# Changing a minibinder against a DUF2829 domain-containing protein

The target is a DUF2829 domain-containing protein from Pararobbsia silviterrae.

Target sequence: MDIGGAIAALKDGERVARRGWNGKDMWLALSPGVSAVPADKFWARPNRAYAASTESGAADVLPSVTMKTATGEILMGWLASQTDLLANDWFVLEGQ

Starting minibinder: GEEEEIEEVIRLIRRLIELLDEPDPAENPEIRAEIERVMDEIKRRLKGSSNPKLKAVVDDFELVVAEIENNGGLLGAIKLAERVIKKLS

In silico complex, binder last:
Amino acid sequence: MDIGGAIAALKDGERVARRGWNGKDMWLALSPGVSAVPADKFWARPNRAYAASTESGAADVLPSVTMKTATGEILMGWLASQTDLLANDWFVLEGQ
Amino acid sequence: GEEEEIEEVIRLIRRLIELLDEPDPAENPEIRAEIERVMDEIKRRLKGSSNPKLKAVVDDFELVVAEIENNGGLLGAIKLAERVIKKLS
Repeated sequence: MDIGGAIAALKDGERVARRGWNGKDMWLALSPGVSAVPADKFWARPNRAYAASTESGAADVLPSVTMKTATGEILMGWLASQTDLLANDWFVLEGQ
Repeated sequence: GEEEEIEEVIRLIRRLIELLDEPDPAENPEIRAEIERVMDEIKRRLKGSSNPKLKAVVDDFELVVAEIENNGGLLGAIKLAERVIKKLS
């Protein structure tokens, strides 16, 4: 599928990968966004402190694409290349 | 059996959601430690299982852990954890 299909699958909670990633066992997933997260629902103190400082006592968390790297790390904030955006070899990971 | 194994993982994930829903869980040392213990127990059971249904959600649960630990917000982590339960149900 193309990138449009991959993004739709991510929004449905699926994981996606490119066939061109040479079987490196990489994938993408959507970390969901949440509007108006209360300060006491942030795990990290800087984020909690910022949310507590706002008029509402809350802050929005924007959605992001998360990548599992070839070496087993989770990178929150995948940076898509032009090649990735224009690729047609996207697929949904089954039996995940 | 296999059904009991899945039900036990679901129970642990529900326990995790309850802990994340506590007031200010990151700033309560006992709740924070219990969250960490429950996450580790779930990971251990998923990684150690030969059950195909449990193996299928290993990566989904790693995303829950990452959401908690990398400042995605605990409400997002709850959403992802509920998705894992749904896949196991």

All structures and outcomes here are computed predictions, not laboratory measurements.

## Mutant 1: R32E/I35R

What happens when binder helix 2 has one charge reversed and another added?

Result: R32E/I35R is predicted to be severely damaging. In the starting design, both R32 and I35 lie against the target's W43, whereas the mutant cannot be placed on the target with confidence. A shorter, acidic side chain and a new positive charge probably make a poorer cover for the tryptophan ring. The starting sequence remains the working design.

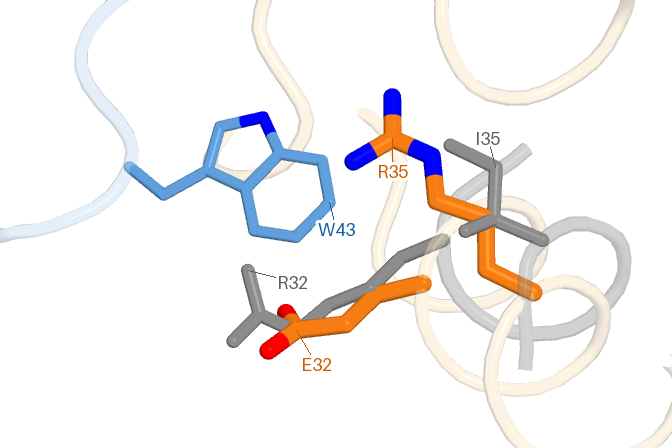
Binder changes R32E/I35R beside target W43, with old side chains in gray, new ones in orange and target residues in blue. In every panel, a dashed line is a polar contact in that particular model; the text follows the consensus of the predictions, so the two can differ.

## Mutant 2: E22D/R83L

How does the binder fare with a shorter acid in its first loop and a leucine in helix 4?

Result: The mutant is predicted to bind more weakly and is set aside. D22 keeps the backbone hydrogen bond to target K41, and L83, like the arginine, only grazes target G13. However, binder D24 loses its backbone hydrogen bond to target D40, which suggests a small shift in the loop.

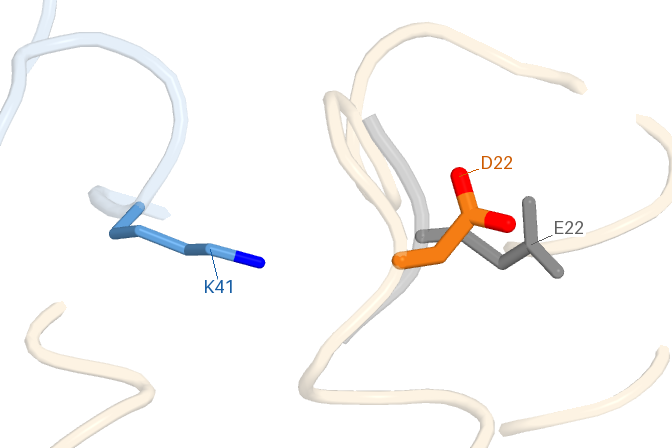
Binder change E22D near target K41.

## Mutant 3: E67M/K87L

What follows when charged residues in binder helices 3 and 4 become hydrophobic?

Result: Much weaker binding is predicted, with no reliable arrangement of the complex. In the working design, E67 hydrogen-bonds to target S31, while K87 scarcely reaches target G13. Methionine is a poor partner for a serine hydroxyl, making E67M the likelier cause, though it is not tested alone.

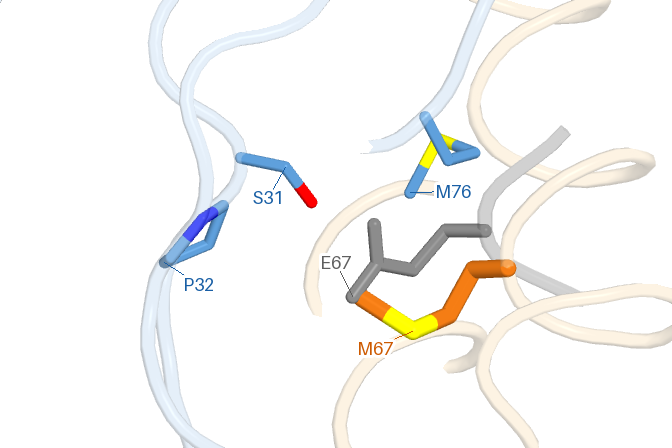
Binder change E67M with target S31, P32 and M76.

## Mutant 4: D60E/L63F

How do two larger side chains in binder helix 3 affect the design?

Result: The pair is predicted to be damaging. F63 keeps leucine's contacts with target A29 and T66 and adds L30 and S31. But E60 gives up aspartate's salt bridge to target R15 and merely brushes Q96. Binder D59 also loses its hydrogen bond to target W27, and binder K79 its contact with target P32. The extra packing apparently does not repay these losses.

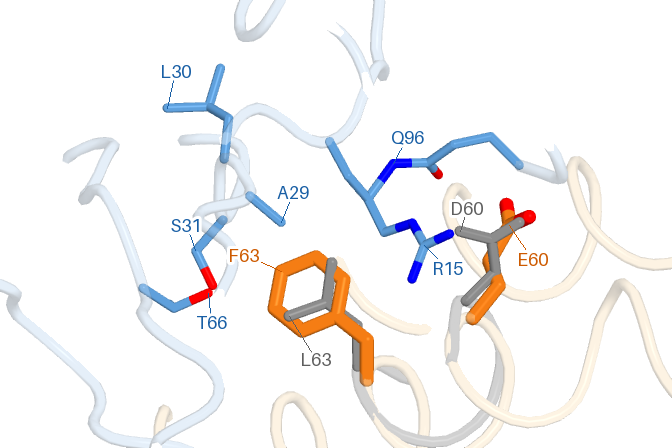
Binder changes D60E/L63F with target R15, A29, L30, S31, T66 and Q96.

## Mutant 5: D24M/G73N

What is the effect of methionine and asparagine in two separate binder loops?

Result: This mutant is predicted to bind more tightly and becomes the working design. G73 hardly meets target K41 and F42, whereas N73 rests against target V61. M24 keeps the packing and backbone hydrogen bond with target D40 but gives up the salt bridge to R48. Binder E27 switches its salt bridge from target R45 to R48, and binder L63 gains contact with target W27. Both the new packing and the removal of an acid beside target D40 could contribute.

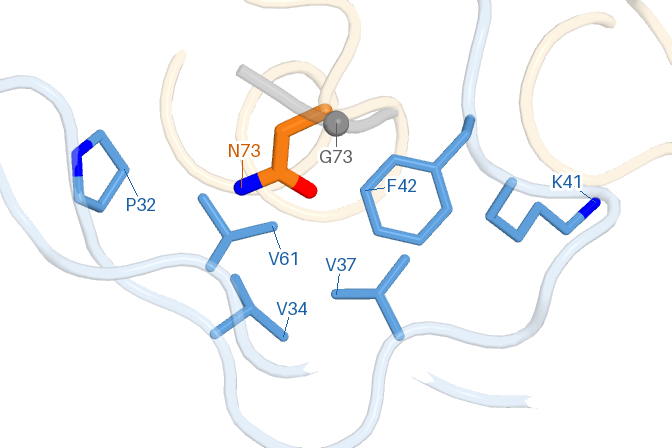
Binder change G73N with target P32, V34, V37, K41, F42 and V61.

## Mutant 6: L20S/R32Y

What do a serine in binder helix 1 and a tyrosine in helix 2 do?

Result: L20S/R32Y is predicted to be highly damaging, and its position on the target is uncertain. The backbone of L20 normally hydrogen-bonds to target K41, and the leucine side chain may help hold it in place. R32 covers target W43 but sits near the like-charged target R48. Any benefit from removing that repulsion is evidently outweighed.

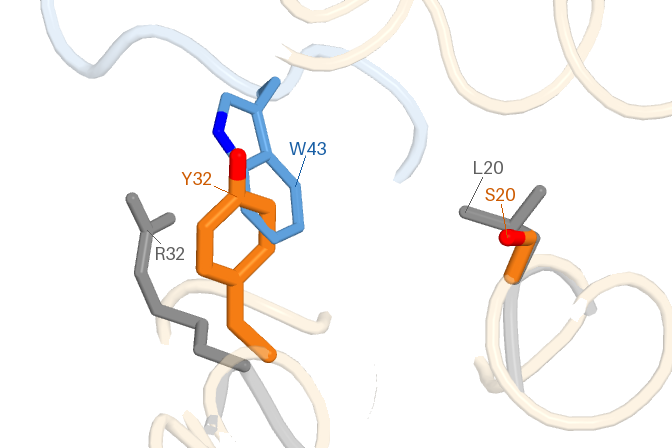
Binder changes L20S/R32Y near target W43, with the mutant laid onto the earlier design's pose.

## Mutant 7: I68L/N73L

How does the design respond to leucines in binder helix 3 and the following loop?

Result: Predicted binding is far weaker, and no dependable complex emerges. In the working design, I68 packs against target W43 and N73 against V61. Leucine branches differently from isoleucine and suits tight turns less well than asparagine, so either change might upset the local fit.

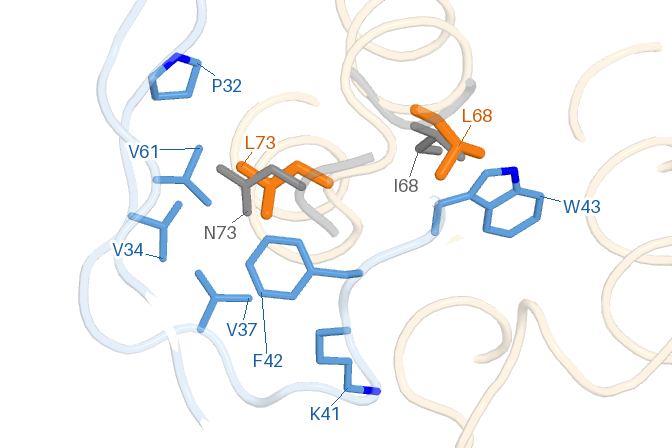
Binder changes I68L/N73L among target P32, V34, V37, K41, F42, W43 and V61.

## Mutant 8: E22D/L75S

What happens when the shorter loop acid is paired with a serine in binder helix 4?

Result: The combination is predicted to be very damaging. L75 sits against target V34 and K41, while the small, polar S75 packs only against V37. D22 retains its backbone bond to target K41, but binder D21 and M24 lose theirs to K41 and D40. The drop exceeds that of mutant 2, which also carries E22D. This points toward L75S, although the two mutants differ in other ways too.

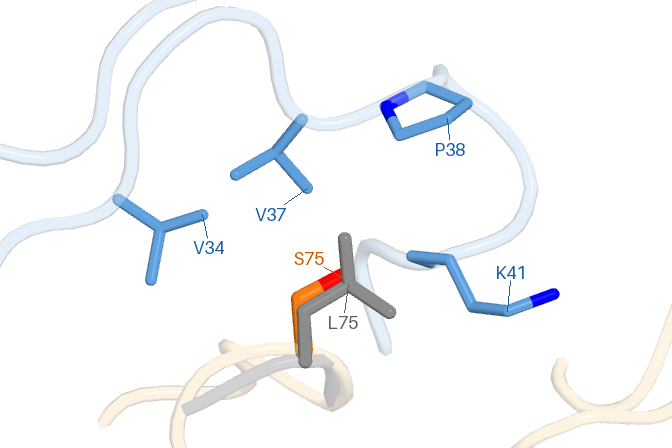
Binder change L75S with target V34, V37, P38 and K41.

## Mutant 9: P29E/N70L

What comes of a glutamate in binder helix 2 and a leucine in helix 3?

Result: P29E/N70L is predicted to be advantageous, and both changes enter the working design. N70 packs against target M76, while L70 reaches both M76 and target I74. A hydrophobic side chain plausibly suits this nonpolar patch better than an amide. Position 29 has no lasting target contact before or after, though an indirect effect remains possible.

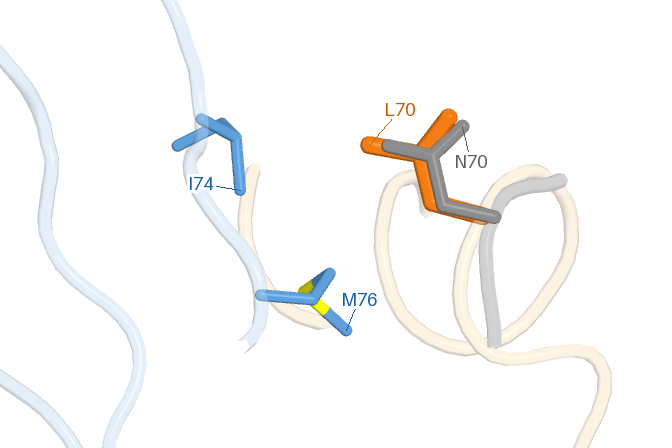
Binder change N70L beside target I74 and M76.

## Mutant 10: N73W/L74Y

What is the effect of adjacent aromatic residues where binder helix 4 begins?

Result: The mutant is predicted to bind much more weakly, with no trustworthy placement on the target. N73 normally contacts target V61. Binder L74 packs against target K41 and W43 and forms a backbone-to-backbone hydrogen bond with K41. Two large rings may crowd a spot where the chains must approach closely.

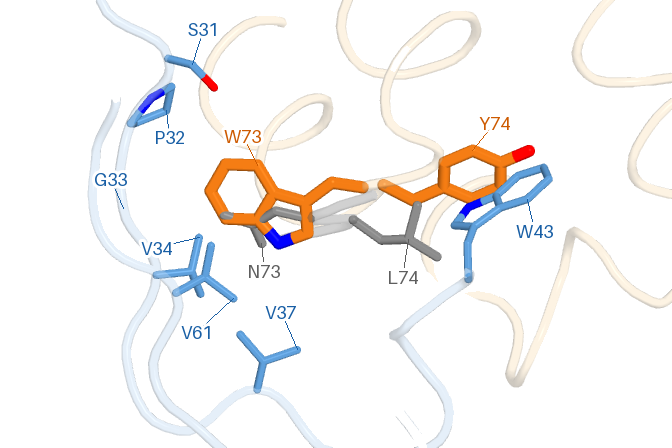
Binder changes N73W/L74Y with target S31, P32, G33, V34, V37, W43 and V61.

## Mutant 11: V58A/L74I

How do an alanine in binder helix 3 and an isoleucine in helix 4 fare?

Result: The changes are predicted to be tolerated, with no clear gain, so the working design stays as it is. Binder I74 reproduces leucine's packing on target K41 and W43 and its backbone bond, probably because it matches leucine in size and hydrophobicity. A58 loses only a marginal contact with target Q96, and binder P25 now touches target K41.

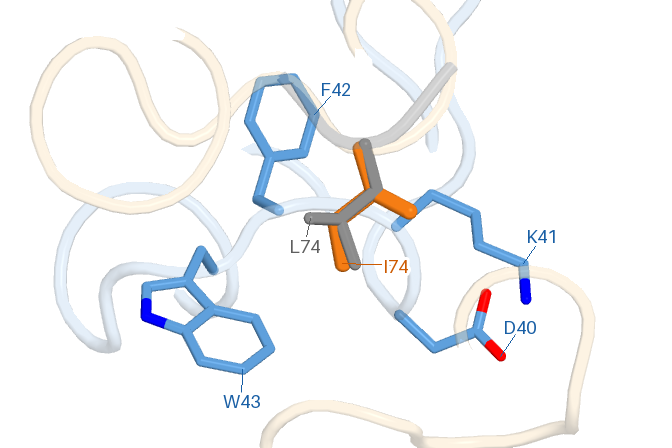
Binder change L74I with target D40, K41, F42 and W43.

## Mutant 12: E27L/D60N

What happens when acids in the binder's first loop and helix 3 become neutral?

Result: A large loss of binding is predicted. L27 still lies against target R48 but cannot form glutamate's salt bridge. N60 loses the bridge to target R15 and makes no stable contact in its place. Binder R32 is no longer close to target R48, but that relief appears minor beside two broken charge pairs.

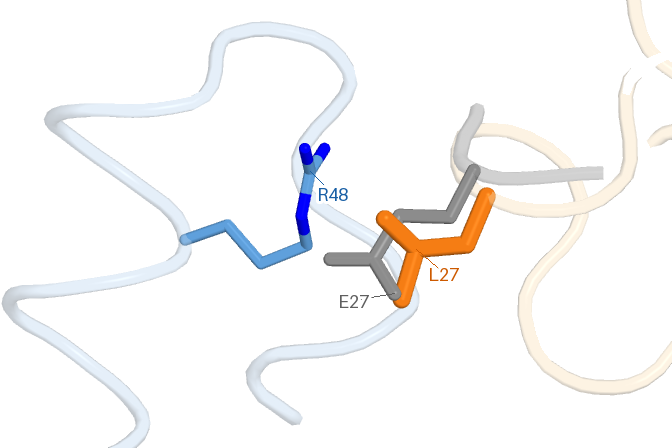
Binder change E27L beside target R48.

## Mutant 13: L20W/G72F

What do aromatic residues do in binder helix 1 and the loop after helix 3?

Result: They are predicted to be strongly damaging, leaving the binding geometry unresolved. Both original residues form hydrogen bonds through their backbones, L20 to target K41 and G72 to the backbone of target W43. Glycine allows close approach and unusual backbone angles, which phenylalanine may prevent. The tryptophan could also be disruptive.

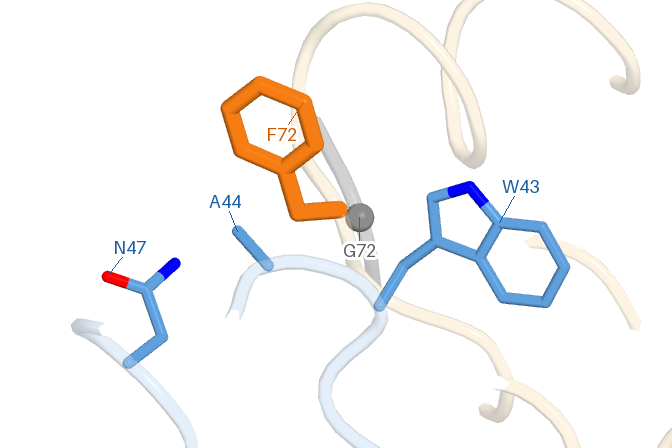
Binder change G72F with target W43, A44 and N47.

## Mutant 14: G1S/N71G

How does the binder respond to a serine at its N-terminus and a glycine in helix 3?

Result: Binding is predicted to be weaker. N71 packs against target M76, whereas G71 only skims M76 and N47. Position 1 makes no persistent contact in either form, so lost packing or a looser helix end at 71 is the likelier explanation. As in mutant 12, binder R32 ceases to be near target R48, without an overall benefit.

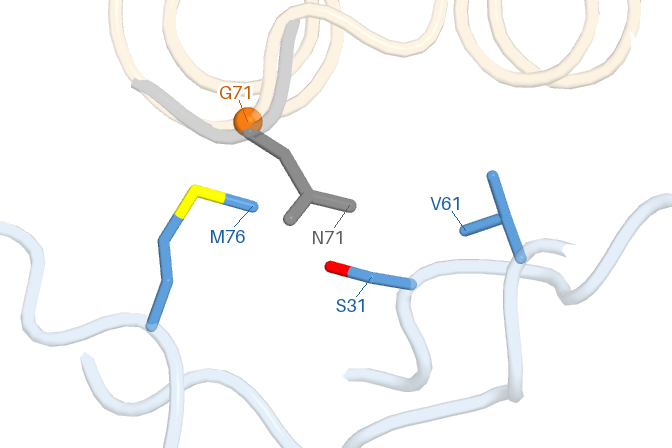
Binder change N71G with target S31, V61 and M76.

## Mutant 15: E22R/L74G

What follows from a charge reversal in the binder's first loop and a glycine in helix 4?

Result: E22R/L74G is predicted to be severely damaging, and no convincing complex is found. Both original residues make backbone hydrogen bonds with target K41. Arginine may repel that lysine, while glycine removes the side chain that packs against target K41 and W43. With the tyrosine and isoleucine mutants, this suggests that position 74 prefers a medium-sized aliphatic residue.

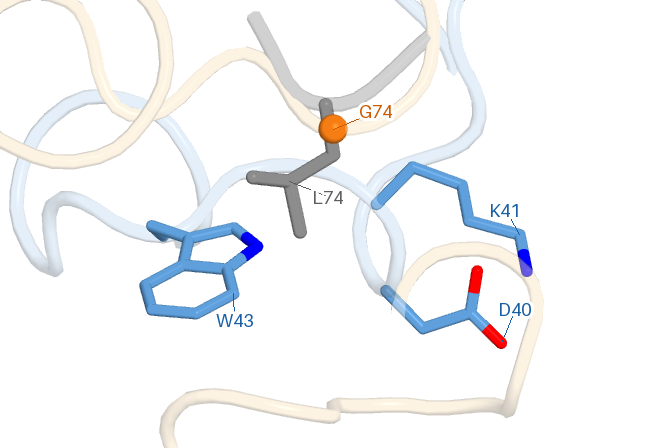
Binder change L74G with target D40, K41 and W43.

## Mutant 16: N71P/K79I

What is the effect of a proline in binder helix 3 and an isoleucine in helix 4?

Result: The mutant is predicted to bind far more weakly. P71 keeps the contact with target M76 and gains a backbone hydrogen bond to N47, while I79 packs against target P32 instead of V34. These contacts do not explain the drop, though proline may strain the end of the helix.

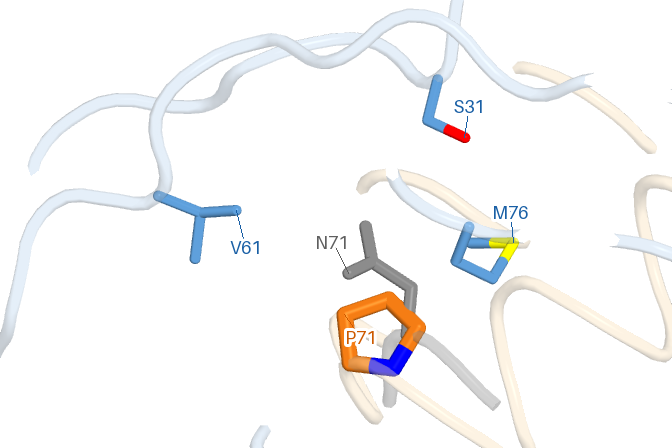
Binder change N71P with target S31, V61 and M76.

## Mutant 17: E36D/L80I

How do conservative changes in binder helices 2 and 4 play out?

Result: Both together are predicted to be tolerated, leaving binding about the same, and neither is carried forward. I80 packs against target P32 just as leucine does, and D36 gives up only a faint contact with target W43. Binder R32 again loses its proximity to target R48, with no evident gain.

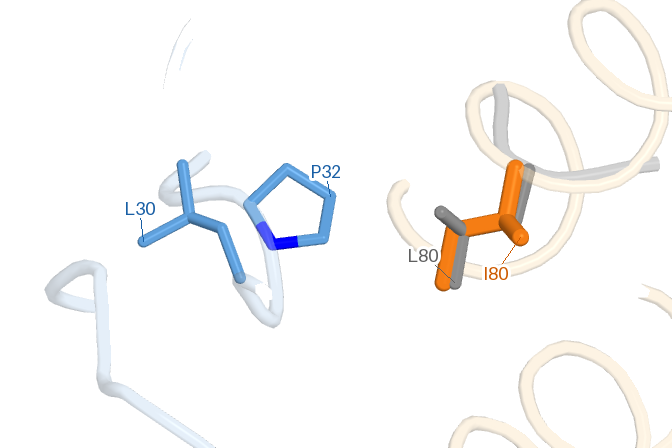
Binder change L80I beside target L30 and P32.

## Mutant 18: E82K/R83H

What happens with a lysine and a histidine side by side in binder helix 4?

Result: Tighter binding is predicted, and this mutant becomes the working design. R83 only grazes target G13, but H83 packs against it and hydrogen-bonds to its backbone, a bond that leucine's side chain in mutant 2 cannot make. Position 82 has no sustained target contact either way. The histidine is therefore the more visible explanation, though the charge reversal may also contribute.

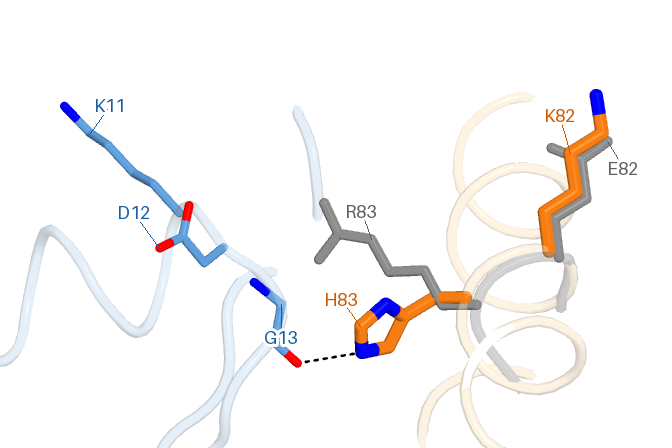
Binder changes E82K/R83H near target K11, D12 and G13.

## What the target wants from a binder

The best design overall is mutant 18, which carries D24M/P29E/N70L/G73N/E82K/R83H. It is predicted to bind much more tightly than the starting design, and its interface is modelled with confidence.

Final minibinder: GEEEEIEEVIRLIRRLIELLDEPMPAENEEIRAEIERVMDEIKRRLKGSSNPKLKAVVDDFELVVAEIELNGNLLGAIKLAKHVIKKLS

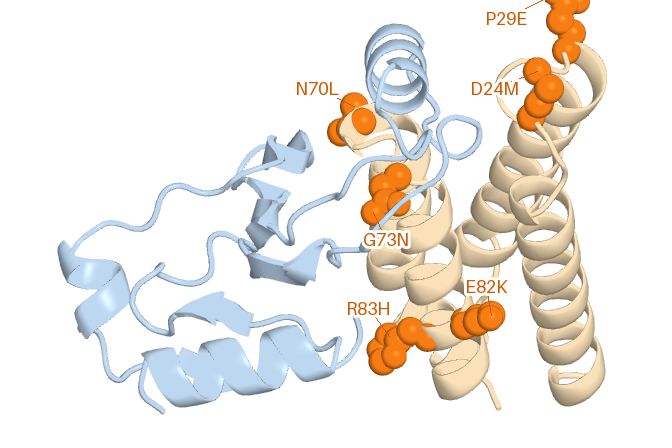
The final complex, with the target in pale blue, the binder in pale orange and side chains that differ from the start as orange spheres.

Because every mutant pairs two changes, single-position preferences are inferences. The predictions favor a binder that holds the target's D40–W43 loop through backbone hydrogen bonds from L20, D21, E22, M24, G72 and L74. Binder A26, R32, I35, I68 and L74 surround target W43, with isoleucine an acceptable alternative at 74.

They also favor aliphatic side chains on the neighboring nonpolar surface: binder L63 against target W27 and A29, L70 against I74 and M76, L75 against V34 and V37, and leucine or isoleucine at 80 against P32. Binder N71 and N73 add packing against target M76 and V61.

The preferred polar partners are binder E27 for target R48, D59 and D60 for R15, E67 for S31, and H83 for the backbone of G13. At position 60, length seems to matter as well as charge.

The predictions argue against neutralizing the acids at binder positions 27, 60 and 67, shrinking the leucines at 74 and 75, putting glycine or proline at 71, or placing aromatic rings at 72–74.